Interviewer: The target is an SDR family NAD(P)-dependent oxidoreductase: MKTAIVTGASRGVGRAIAERLAGEGYRLLINCRSRFELLDHAAAELSAKTSCIPIHGKISGELLERYLGGSAVSQEELLLVNNGGISRFQLAQEVTDGELMELMEANLLSMFRLCRALIPYLLRSGNGRILNISSVWGICGASMESVYSMTKGGVNAFTRALGRELAPSRIPVNAIALGAVDTDMNSWMGEEERAALNEEIPFGRMASVSEAAEFAMLLLKSPHYLTGQVIQFDGGWI

The starting design is a 67-residue minibinder: GVEAYLERMSEESLEQMLNLLRNQRVHRLHEDDESDDPEQLELRSMTNRQLEREVERELERRRRRRR

Structure prediction before any mutation:
């Protein structure tokens, strides 16, 4: 059995990664924190290619045991793609404690808890891997997004630590620090703003969602010696 | 919405934000964002020029109230 878990998979890069994994015959567990109807629609479409189970919200230990437990459900490959998260555009002094904790929960704590719950299953699998979708903002930071940047910095450090920890077990843990990706969420960007961004990026444009998902797939298939790495995918931007 | 978001900010924070929007490269990239916060969703639908104008409008409203 080949199984992949993709968080934040209702749209964008997470959905594109789920689509590529479905095309390669992985059984999918996909979630999102809030856009449940969009997730259900995605799962219905992916079910034409593979078994795809939509999970509204948290992927609990009980759900993991249901789908990964028992000797009859042997995992030849088990992949975790942590992509779920939120952003917040706000001056640091204006961020409330509630808003701070929401970002911490969505971007860090949920990832950690899922990794913690999944590691025993990864250790028993034939080929276990973790890929974390991060941001260049976790490397260089962004004005008006200091908490988001802090959480993605945390993702980067966690990736390095867990990669070291799981290396003796041959379970790679890597992150993609995405630069600018041309998603439907960024379609609001006017011609002037897009041109300015494209001039800043040495490659001359944003990455497509398809390119980002393609790179994720390359990392999920990379030699096990590649682990504990945070790899910028940003067209040379930062 | 955005009006409520801006109304909660101090005047000093509004002036800081206006200066940032005018004088720095502020890239608001929102891929794979699962937020349902209506204020943040409206902010994501605005260009930097639109947001700059809204900040200017809120500062002008405060000047009018002081008269």
């Amino acid at each position: 059995m080949k199984t992949a878990i993709v968080t934040g998979a209702s749209r964008g890069v997470g959905r594109a990664i789920a689509e590529r994994l479905a095309g390669e015959g992985y059984r999918l567990l996909i979630n999102c924190r809030s856009r449940f109807e969009l997730l259900d629609h995605a799962a219905a479409e992916l079910s034409a290619k593979t078994s795809c189970i939509p999970i509204h919200g948290k992927i609990s230990g009980e759900l993991l045991e249901r789908y990964l437990g028992g000797s009859a459900v042997s995992q030849e490959e088990l992949l975790l793609v942590n992509n779920g998260g939120i952003s917040r555009f706000q001056l640091a002094q204006e961020v409330t404690d509630g808003e701070l904790m929401e970002l911490m929960e969505a971007n860090l704590l949920s990832m950690f808890r899922l990794c913690r719950a999944l590691i025993p299953y990864l250790l028993r699998s034939g080929n276990g891997r973790i890929l974390n979708i991060s941001s260049v903002w976790g490397i260089c930071g962004a004005s008006m997004e200091s908490v988001y940047s802090m959480t993605k910095g945390g993702v980067n450090a966690f990736t390095r630590a867990l990669g070291r920890e799981l290396a003796p077990s041959r379970i790679p843990v890597n992150a993609i620090a995405l630069g600018a990706v041309d998603t439907d969420m960024n379609s609001w960007m006017g011609e002037e703003e897009r041109a300015a961004l494209n001039e800043e990026i040495p490659f001359g444009r944003m990455a497509s969602v398809s390119e980002a998902a393609e790179f994720a797939m390359l990392l999920l298939k990379s030699p096990h010696y590649l682990t504990g790495q945070v790899i910028q995918f940003d067209g040379g931007w930062i | 919405g955005v009006e409520a978001y801006l109304e909660r900010m101090s005047e000093e924070s509004l002036e800081q934000m206006l200066n940032l929007l005018r004088n720095q490269r502020v890239h608001r990239l929102h891929e794979d964002d699962e937020s349902d916060d209506p204020e943040q969703l409206e902010l994501r639908s605005m260009t930097n020029r639109q947001l700059e104008r809204e900040v200017e409008r809120e500062l002008e409203r405060r000047r009018r109230r002081r008269r």

Where does it sit?

Designer: A long binder loop runs along the target's glycine-rich loops, near target Arg11, Arg33 and Gly85. The binder's helices gather around target Phe89, Glu94, Met144 and Glu193. All structures and binding outcomes here are computed, not measured.

Interviewer: Taking that design as the baseline, is there any binding penalty from Val26→Met + Asp32→Phe + Leu43→Ile + Arg62→Gln?

Designer: None is predicted, and no bonus either. In the binder loop, Phe32 loses aspartate's hydrogen bond to the target's Val13 backbone, while Met26 reaches target Met144. On the binder's helices, Ile43 settles against target Phe89 and position 62 stays off the interface. Gains may offset losses. Only improvements are carried forward, so the baseline stands.

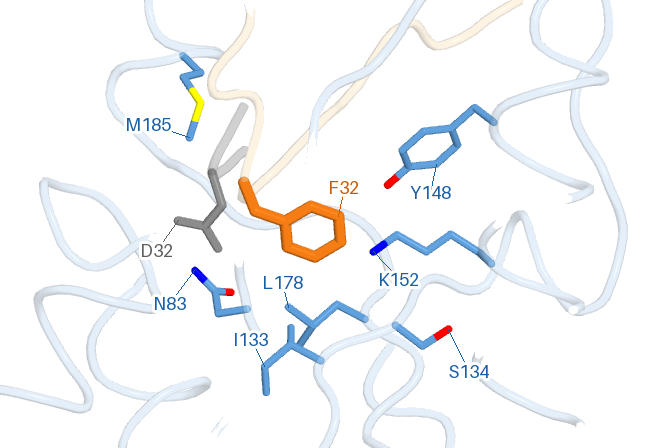
Binder Asp32→Phe, old side chain gray and new orange, with target residues including Asn83, Tyr148 and Met185 in blue. These views use one predicted model apiece and draw its polar contacts as dashes; the discussion ignores those that don't recur across predictions.

Interviewer: How would you rate Ser13→Gln + Asp37→Gln?

Designer: Harmful, the prediction says. Binder Ser13, in helix 2, hydrogen-bonds to target Gln93 and Glu94, and binder Asp37 forms a salt bridge with target Arg88. Glutamine adds length at one and removes charge at the other, but the variant cannot be placed reliably, so the cause is uncertain.

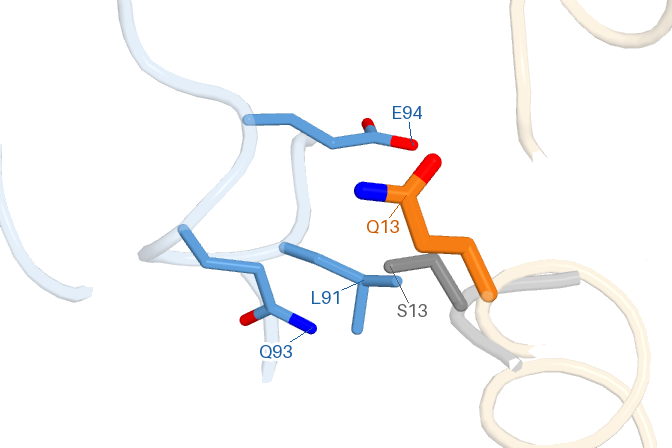
Binder Ser13→Gln beside target Leu91, Gln93 and Glu94.

Interviewer: True or false: Ser13→Trp + His27→Val + Arg28→Ile + Leu43→Val would favor binding.

Designer: False; it is predicted to disfavor binding strongly. In the baseline, binder His27 hydrogen-bonds to target Glu200, and binder Arg28 lies against target Phe89 and Trp188. Valine cannot make that bond, and tryptophan may crowd position 13, though no dependable structure emerges to show it.

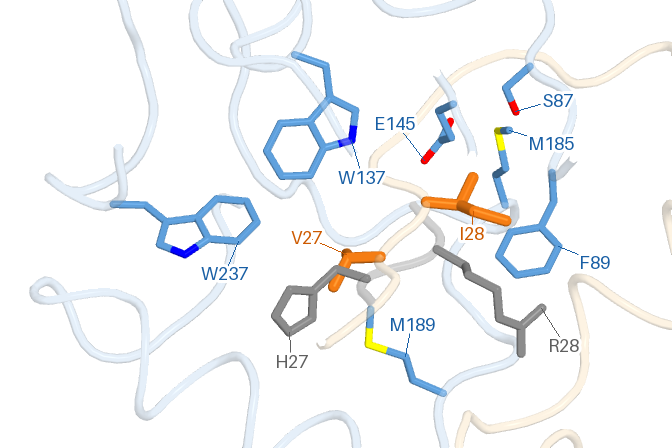
Binder His27→Val + Arg28→Ile with target Phe89, Met185 and Trp237.

Interviewer: Does binding rise after Ser13→Val + Asp33→Ala?

Designer: No, predicted binding stays flat. Binder Val13 loses serine's hydrogen bonds but still touches target Glu94. Binder Ala33 gives up bonds to target Ser87, while its backbone bonds to target Arg11 and Gly85. Neither original side chain seems essential in this baseline.

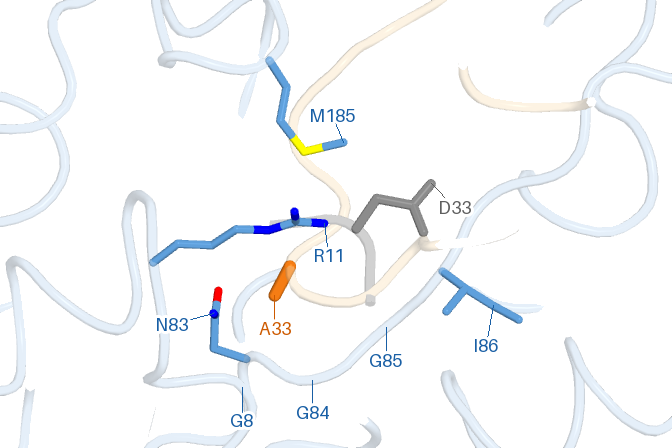
Binder Asp33→Ala near target Gly8, Arg11 and Gly85.

Interviewer: Does Glu34→Ala + Ser35→Asp favor binding or disfavor it?

Designer: Neither, by the prediction. Binder Ala34 loses glutamate's hold on target Cys32, Arg33 and Gly85, and binder Asp35 only grazes the surface. New contacts elsewhere, including a hydrogen bond from binder Gln24 to target Ser143, may compensate.

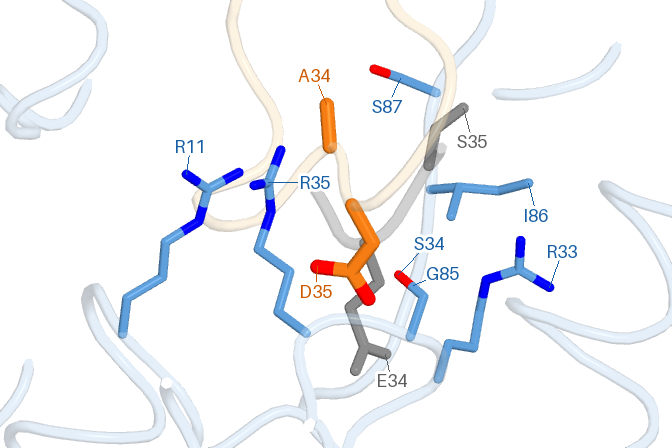
Binder Glu34→Ala + Ser35→Asp with target Arg11, Arg33 and Ile86.

Interviewer: Characterize the outcome of Arg25→Gly + Glu34→Asp.

Designer: Unchanged binding, as modelled. Binder Gly25 forfeits a salt bridge to target Glu200, apparently a dispensable one. Binder Asp34, shorter but still acidic, keeps contact with target Cys32, Arg33 and Gly85.

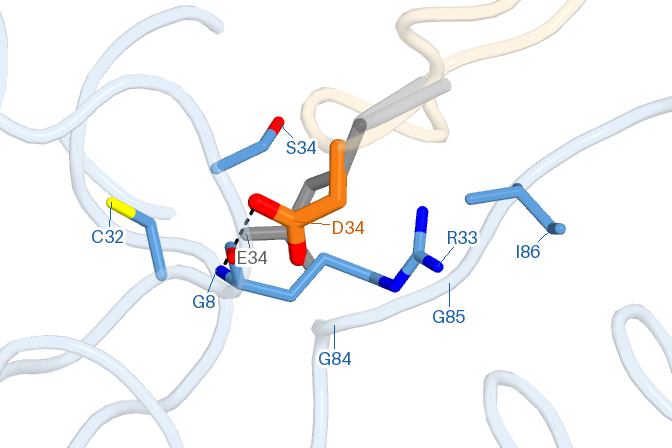
Binder Glu34→Asp beside target Cys32, Arg33 and Gly85.

Interviewer: Any penalty from Arg8→Asn + Met9→Val + Arg28→Trp + Asp32→Lys?

Designer: Yes, a large predicted penalty. In the baseline, binder Arg8 and Met9 lie by target Glu94, binder Arg28 by target Phe89, and binder Asp32 bonds to the target's Val13 backbone. Lysine cannot accept a backbone hydrogen bond as aspartate does, but with four substitutions and no trustworthy placement, that is only one suspect.

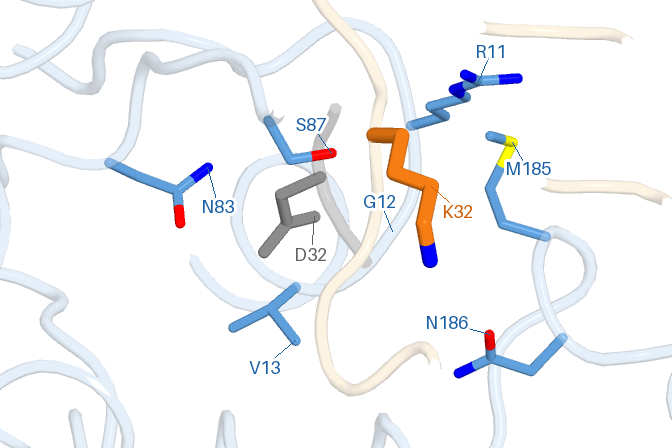
Binder Asp32→Lys, laid onto the earlier design's pose, near target Arg11, Gly12 and Val13.

Interviewer: Rate His30→Val + Leu51→Ile.

Designer: Most likely neutral, on the predictions. Binder position 30 trades a backbone hydrogen bond with target Asn186 for nonpolar contact with target Met185. In helix 4, binder Ile51 largely loses leucine's contact with target Phe89.

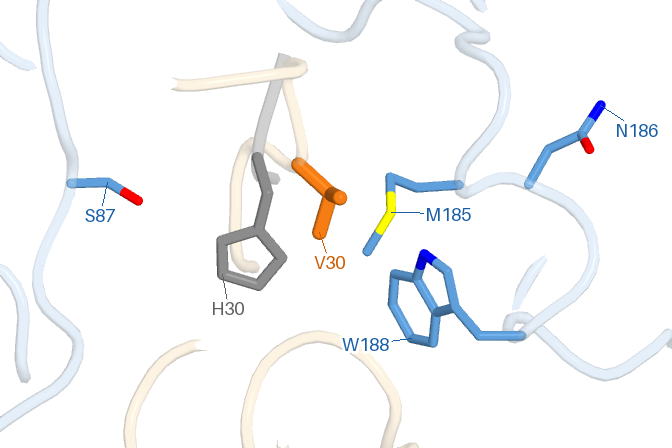
Binder His30→Val beside target Met185, Asn186 and Trp188.

Interviewer: True or false: Leu41→Gln + Arg62→Gln would favor binding.

Designer: False; binding is expected to be unaffected. Binder position 41, in helix 3, only brushes target Arg35 either way, and position 62 has no lasting partner, so there is little to gain or lose.

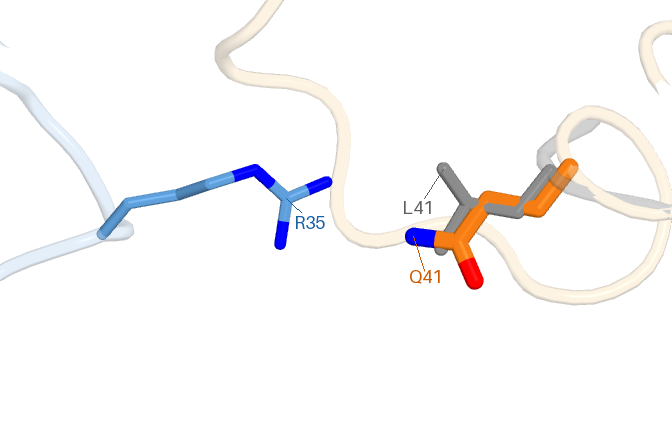
Binder Leu41→Gln near target Arg35.

Interviewer: Does binding rise after Arg25→Val + Glu34→Arg?

Designer: No, it is predicted to fall. Binder Val25 loses the bridge to target Glu200, and binder Arg34 abandons glutamate's hydrogen bonds and brings positive charge near target Arg11. Since glycine at 25 and alanine at 34 are tolerated, repulsion seems a likelier cause than the lost contacts.

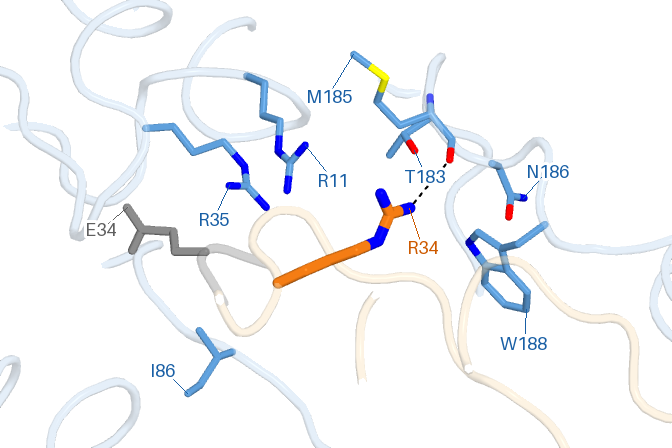
Binder Glu34→Arg with target Arg11, Arg35 and Ile86.

Interviewer: Does Arg28→Pro + His30→Asn favor binding or disfavor it?

Designer: It favors predicted binding, and becomes the baseline. Binder Pro28 gives up arginine's contacts with target Phe89 and Trp188. Binder Asn30 keeps the backbone bond to target Asn186 and adds contact with target Met185.

The neighbors shift too: binder Glu31 now hydrogen-bonds to target Ser135 and Trp137, and binder Asp32 pairs with target Tyr148 and Lys152. Proline restricts the backbone and may encourage this arrangement, but neither substitution appears alone.

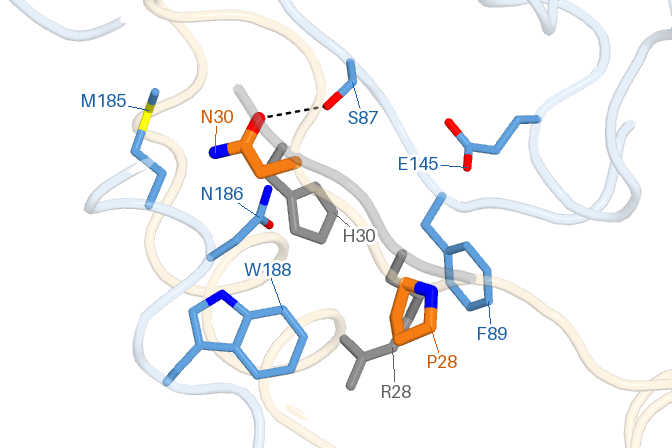
Binder Arg28→Pro + His30→Asn with target Phe89, Met185 and Asn186.

Interviewer: What is the outcome of Arg25→Lys + Asp32→Tyr?

Designer: Impaired binding, as computed. Binder Tyr32 touches target Leu178 but loses the hydrogen bond to target Tyr148 and the salt bridge to target Lys152. Binder Lys25 also lets go of target Glu200. A bulky neutral ring is plausibly a poor replacement for a small, paired acid, though both substitutions may contribute.

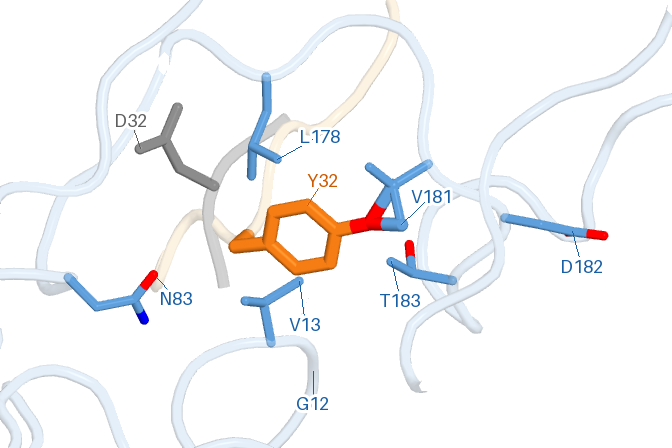
Binder Asp32→Tyr near target Val13, Asn83 and Leu178.

Interviewer: Any penalty from Glu31→Leu + Leu43→Ile + Arg44→Phe + Thr47→Ser?

Designer: None; it is a predicted bonus, and all four join the baseline. Binder Leu31 exchanges glutamate's hydrogen bonds for contact with target Met185. In helix 3, binder Ile43 meets target Phe89, while binder Phe44 drops a salt bridge with target Glu145 and lies across target Ser87, Arg88 and Phe89. Binder Ser47 stays against target Glu193.

Better nonpolar packing is a reasonable inference for the group. Ile43 also appears in an earlier neutral variant, so it may not suffice alone.

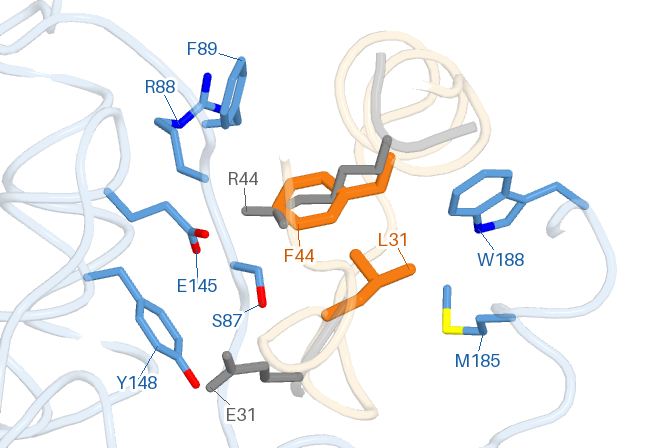
Binder Arg44→Phe + Glu31→Leu with target Arg88, Phe89 and Met185.

Interviewer: How do you rate Tyr5→Phe + Glu52→Ile?

Designer: Neutral is the prediction. In helix 1, binder Phe5 lacks the hydroxyl that bonds to the target's Phe89 backbone, but its ring still rests on target Gln90, which may be enough. Binder position 52 remains out of contact.

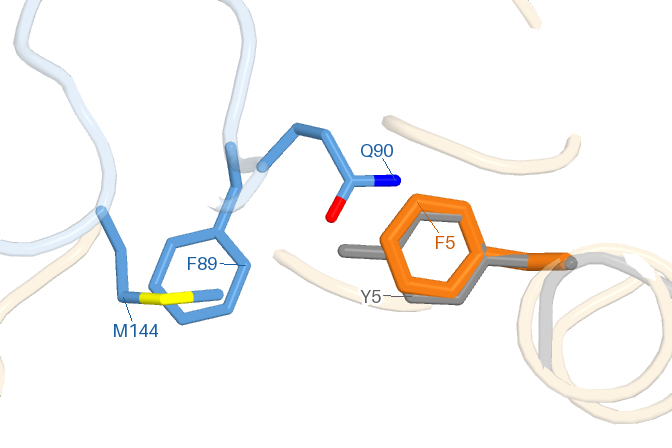
Binder Tyr5→Phe beside target Phe89, Gln90 and Met144.

Interviewer: True or false: Val26→Ala + Asp33→Ala would favor binding.

Designer: False; predicted binding drops sharply. Binder Ala26 loses contact with target Phe89. In this baseline, binder Asp33 hydrogen-bonds to target Asn83 and the backbone of target Val13 and Gly14, at the start of a helix, where exposed amides suit a negative charge. Alanine loses those bonds. Its earlier tolerance may reflect the different partners Asp33 has in the starting design.

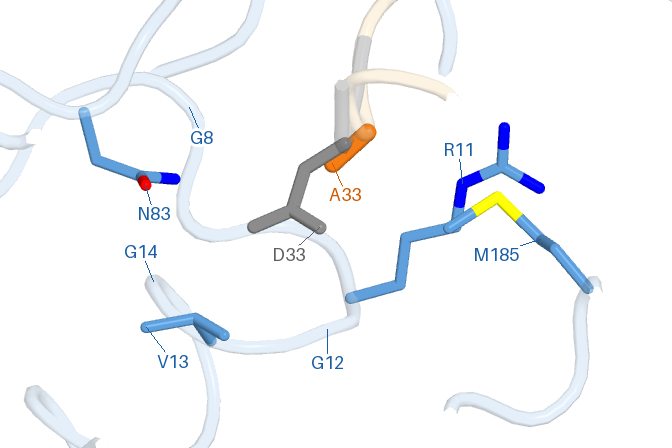
Binder Asp33→Ala near target Val13, Gly14 and Asn83.

Interviewer: Does binding rise after Ser35→Thr + Ser47→Thr?

Designer: No, modelled binding stays level. Each keeps a hydroxyl and adds a methyl group. Binder Thr35 still bonds to the target's Ser87 backbone, and binder Thr47 still touches target Glu193.

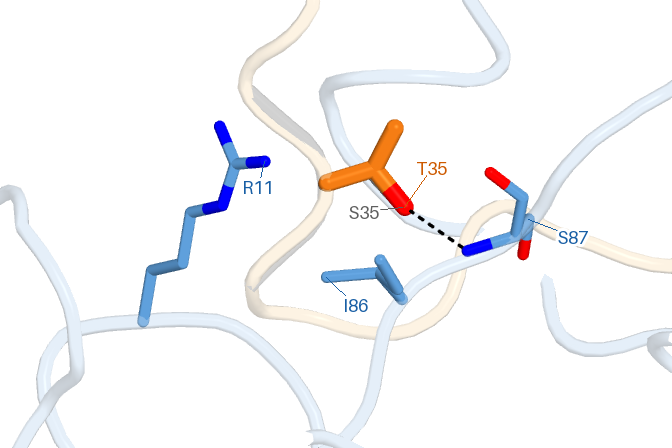
Binder Ser35→Thr beside target Arg11, Ile86 and Ser87.

Interviewer: Does Val26→Ala + His27→Arg favor binding or disfavor it?

Designer: It favors binding in the prediction, and becomes the baseline. Binder Arg27 leaves target Trp237 but replaces histidine's hydrogen bond to target Glu200 with a salt bridge. Binder Ala26 now nestles against target Phe89, Ser143 and Met144. Charge pairing and a closer fit may work together. Alanine's acceptability here also points toward Asp33→Ala as the cause of that sharp drop, without proving it.

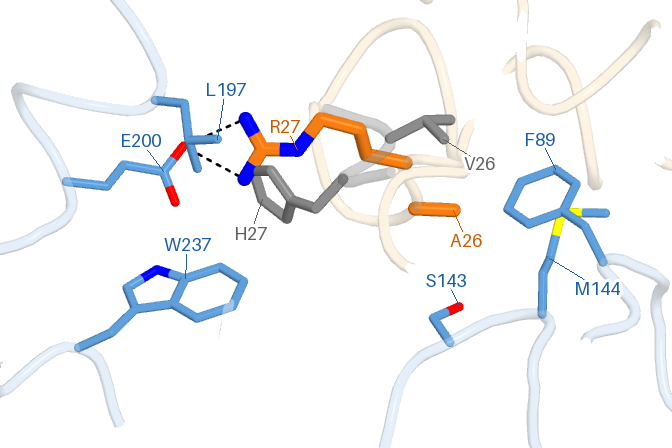
Binder Val26→Ala + His27→Arg, the old binder laid onto the new pose, with target Phe89, Met144 and Glu200.

Interviewer: Characterize the outcome of Gln16→Asn + Arg25→Leu + Leu31→Trp + Ser45→Ile.

Designer: Severely impaired binding, as predicted. Binder Asn16 retains target Leu91 and Gln93, binder Trp31 retains target Met185, and binder positions 25 and 45 hardly engage. Elsewhere, binder Asp36 loses its salt bridge to target Arg33, and binder Phe44 its backbone bond to target Trp188. Tryptophan's bulk might displace the loop, but the contacts do not clearly explain so large a fall.

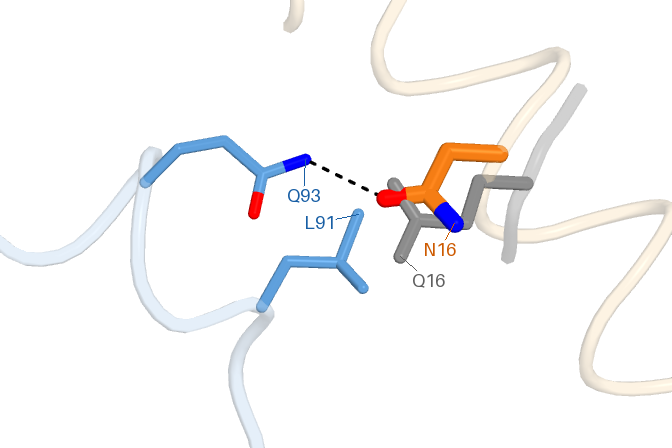
Binder Gln16→Asn beside target Leu91 and Gln93.

Interviewer: Which design is best overall?

Designer: The one carrying Val26→Ala + His27→Arg + Arg28→Pro + His30→Asn + Glu31→Leu + Leu43→Ile + Arg44→Phe + Thr47→Ser. Its predicted binding is far better than the start's, and its interface is modelled with confidence.

Its sequence is: GVEAYLERMSEESLEQMLNLLRNQRARPLNLDDESDDPEQLEIFSMSNRQLEREVERELERRRRRRR

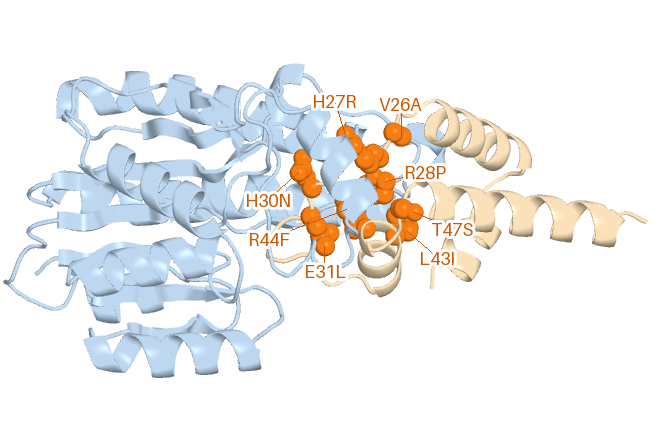
The whole final complex, target pale blue and binder pale orange, with side chains that differ from the start as orange spheres.

Interviewer: What does this target want from a binder?

Designer: The predictions favor an acidic binder loop: Asp32 against target Tyr148 and Lys152, Asp33 at the backbone of target Val13 and Gly14, and Glu34 beside target Arg33. Leading into it, they favor a small Ala26 together with a positive Arg27 facing target Glu200, then Pro28 together with Asn30.

They also favor nonpolar cover, with binder Leu31 on target Met185, binder Ile43 and Phe44 on target Phe89, and the unvaried binder Met17 and Leu20 on target Met144. A compact residue at binder position 13 suits the spot by target Glu94.

They discourage variants with arginine at binder position 34, lysine at 32, or larger residues at 13 or 31, and, once the loop has rearranged, those lacking Asp32 or Asp33. Because the substitutions come in groups, each single-position preference remains an inference.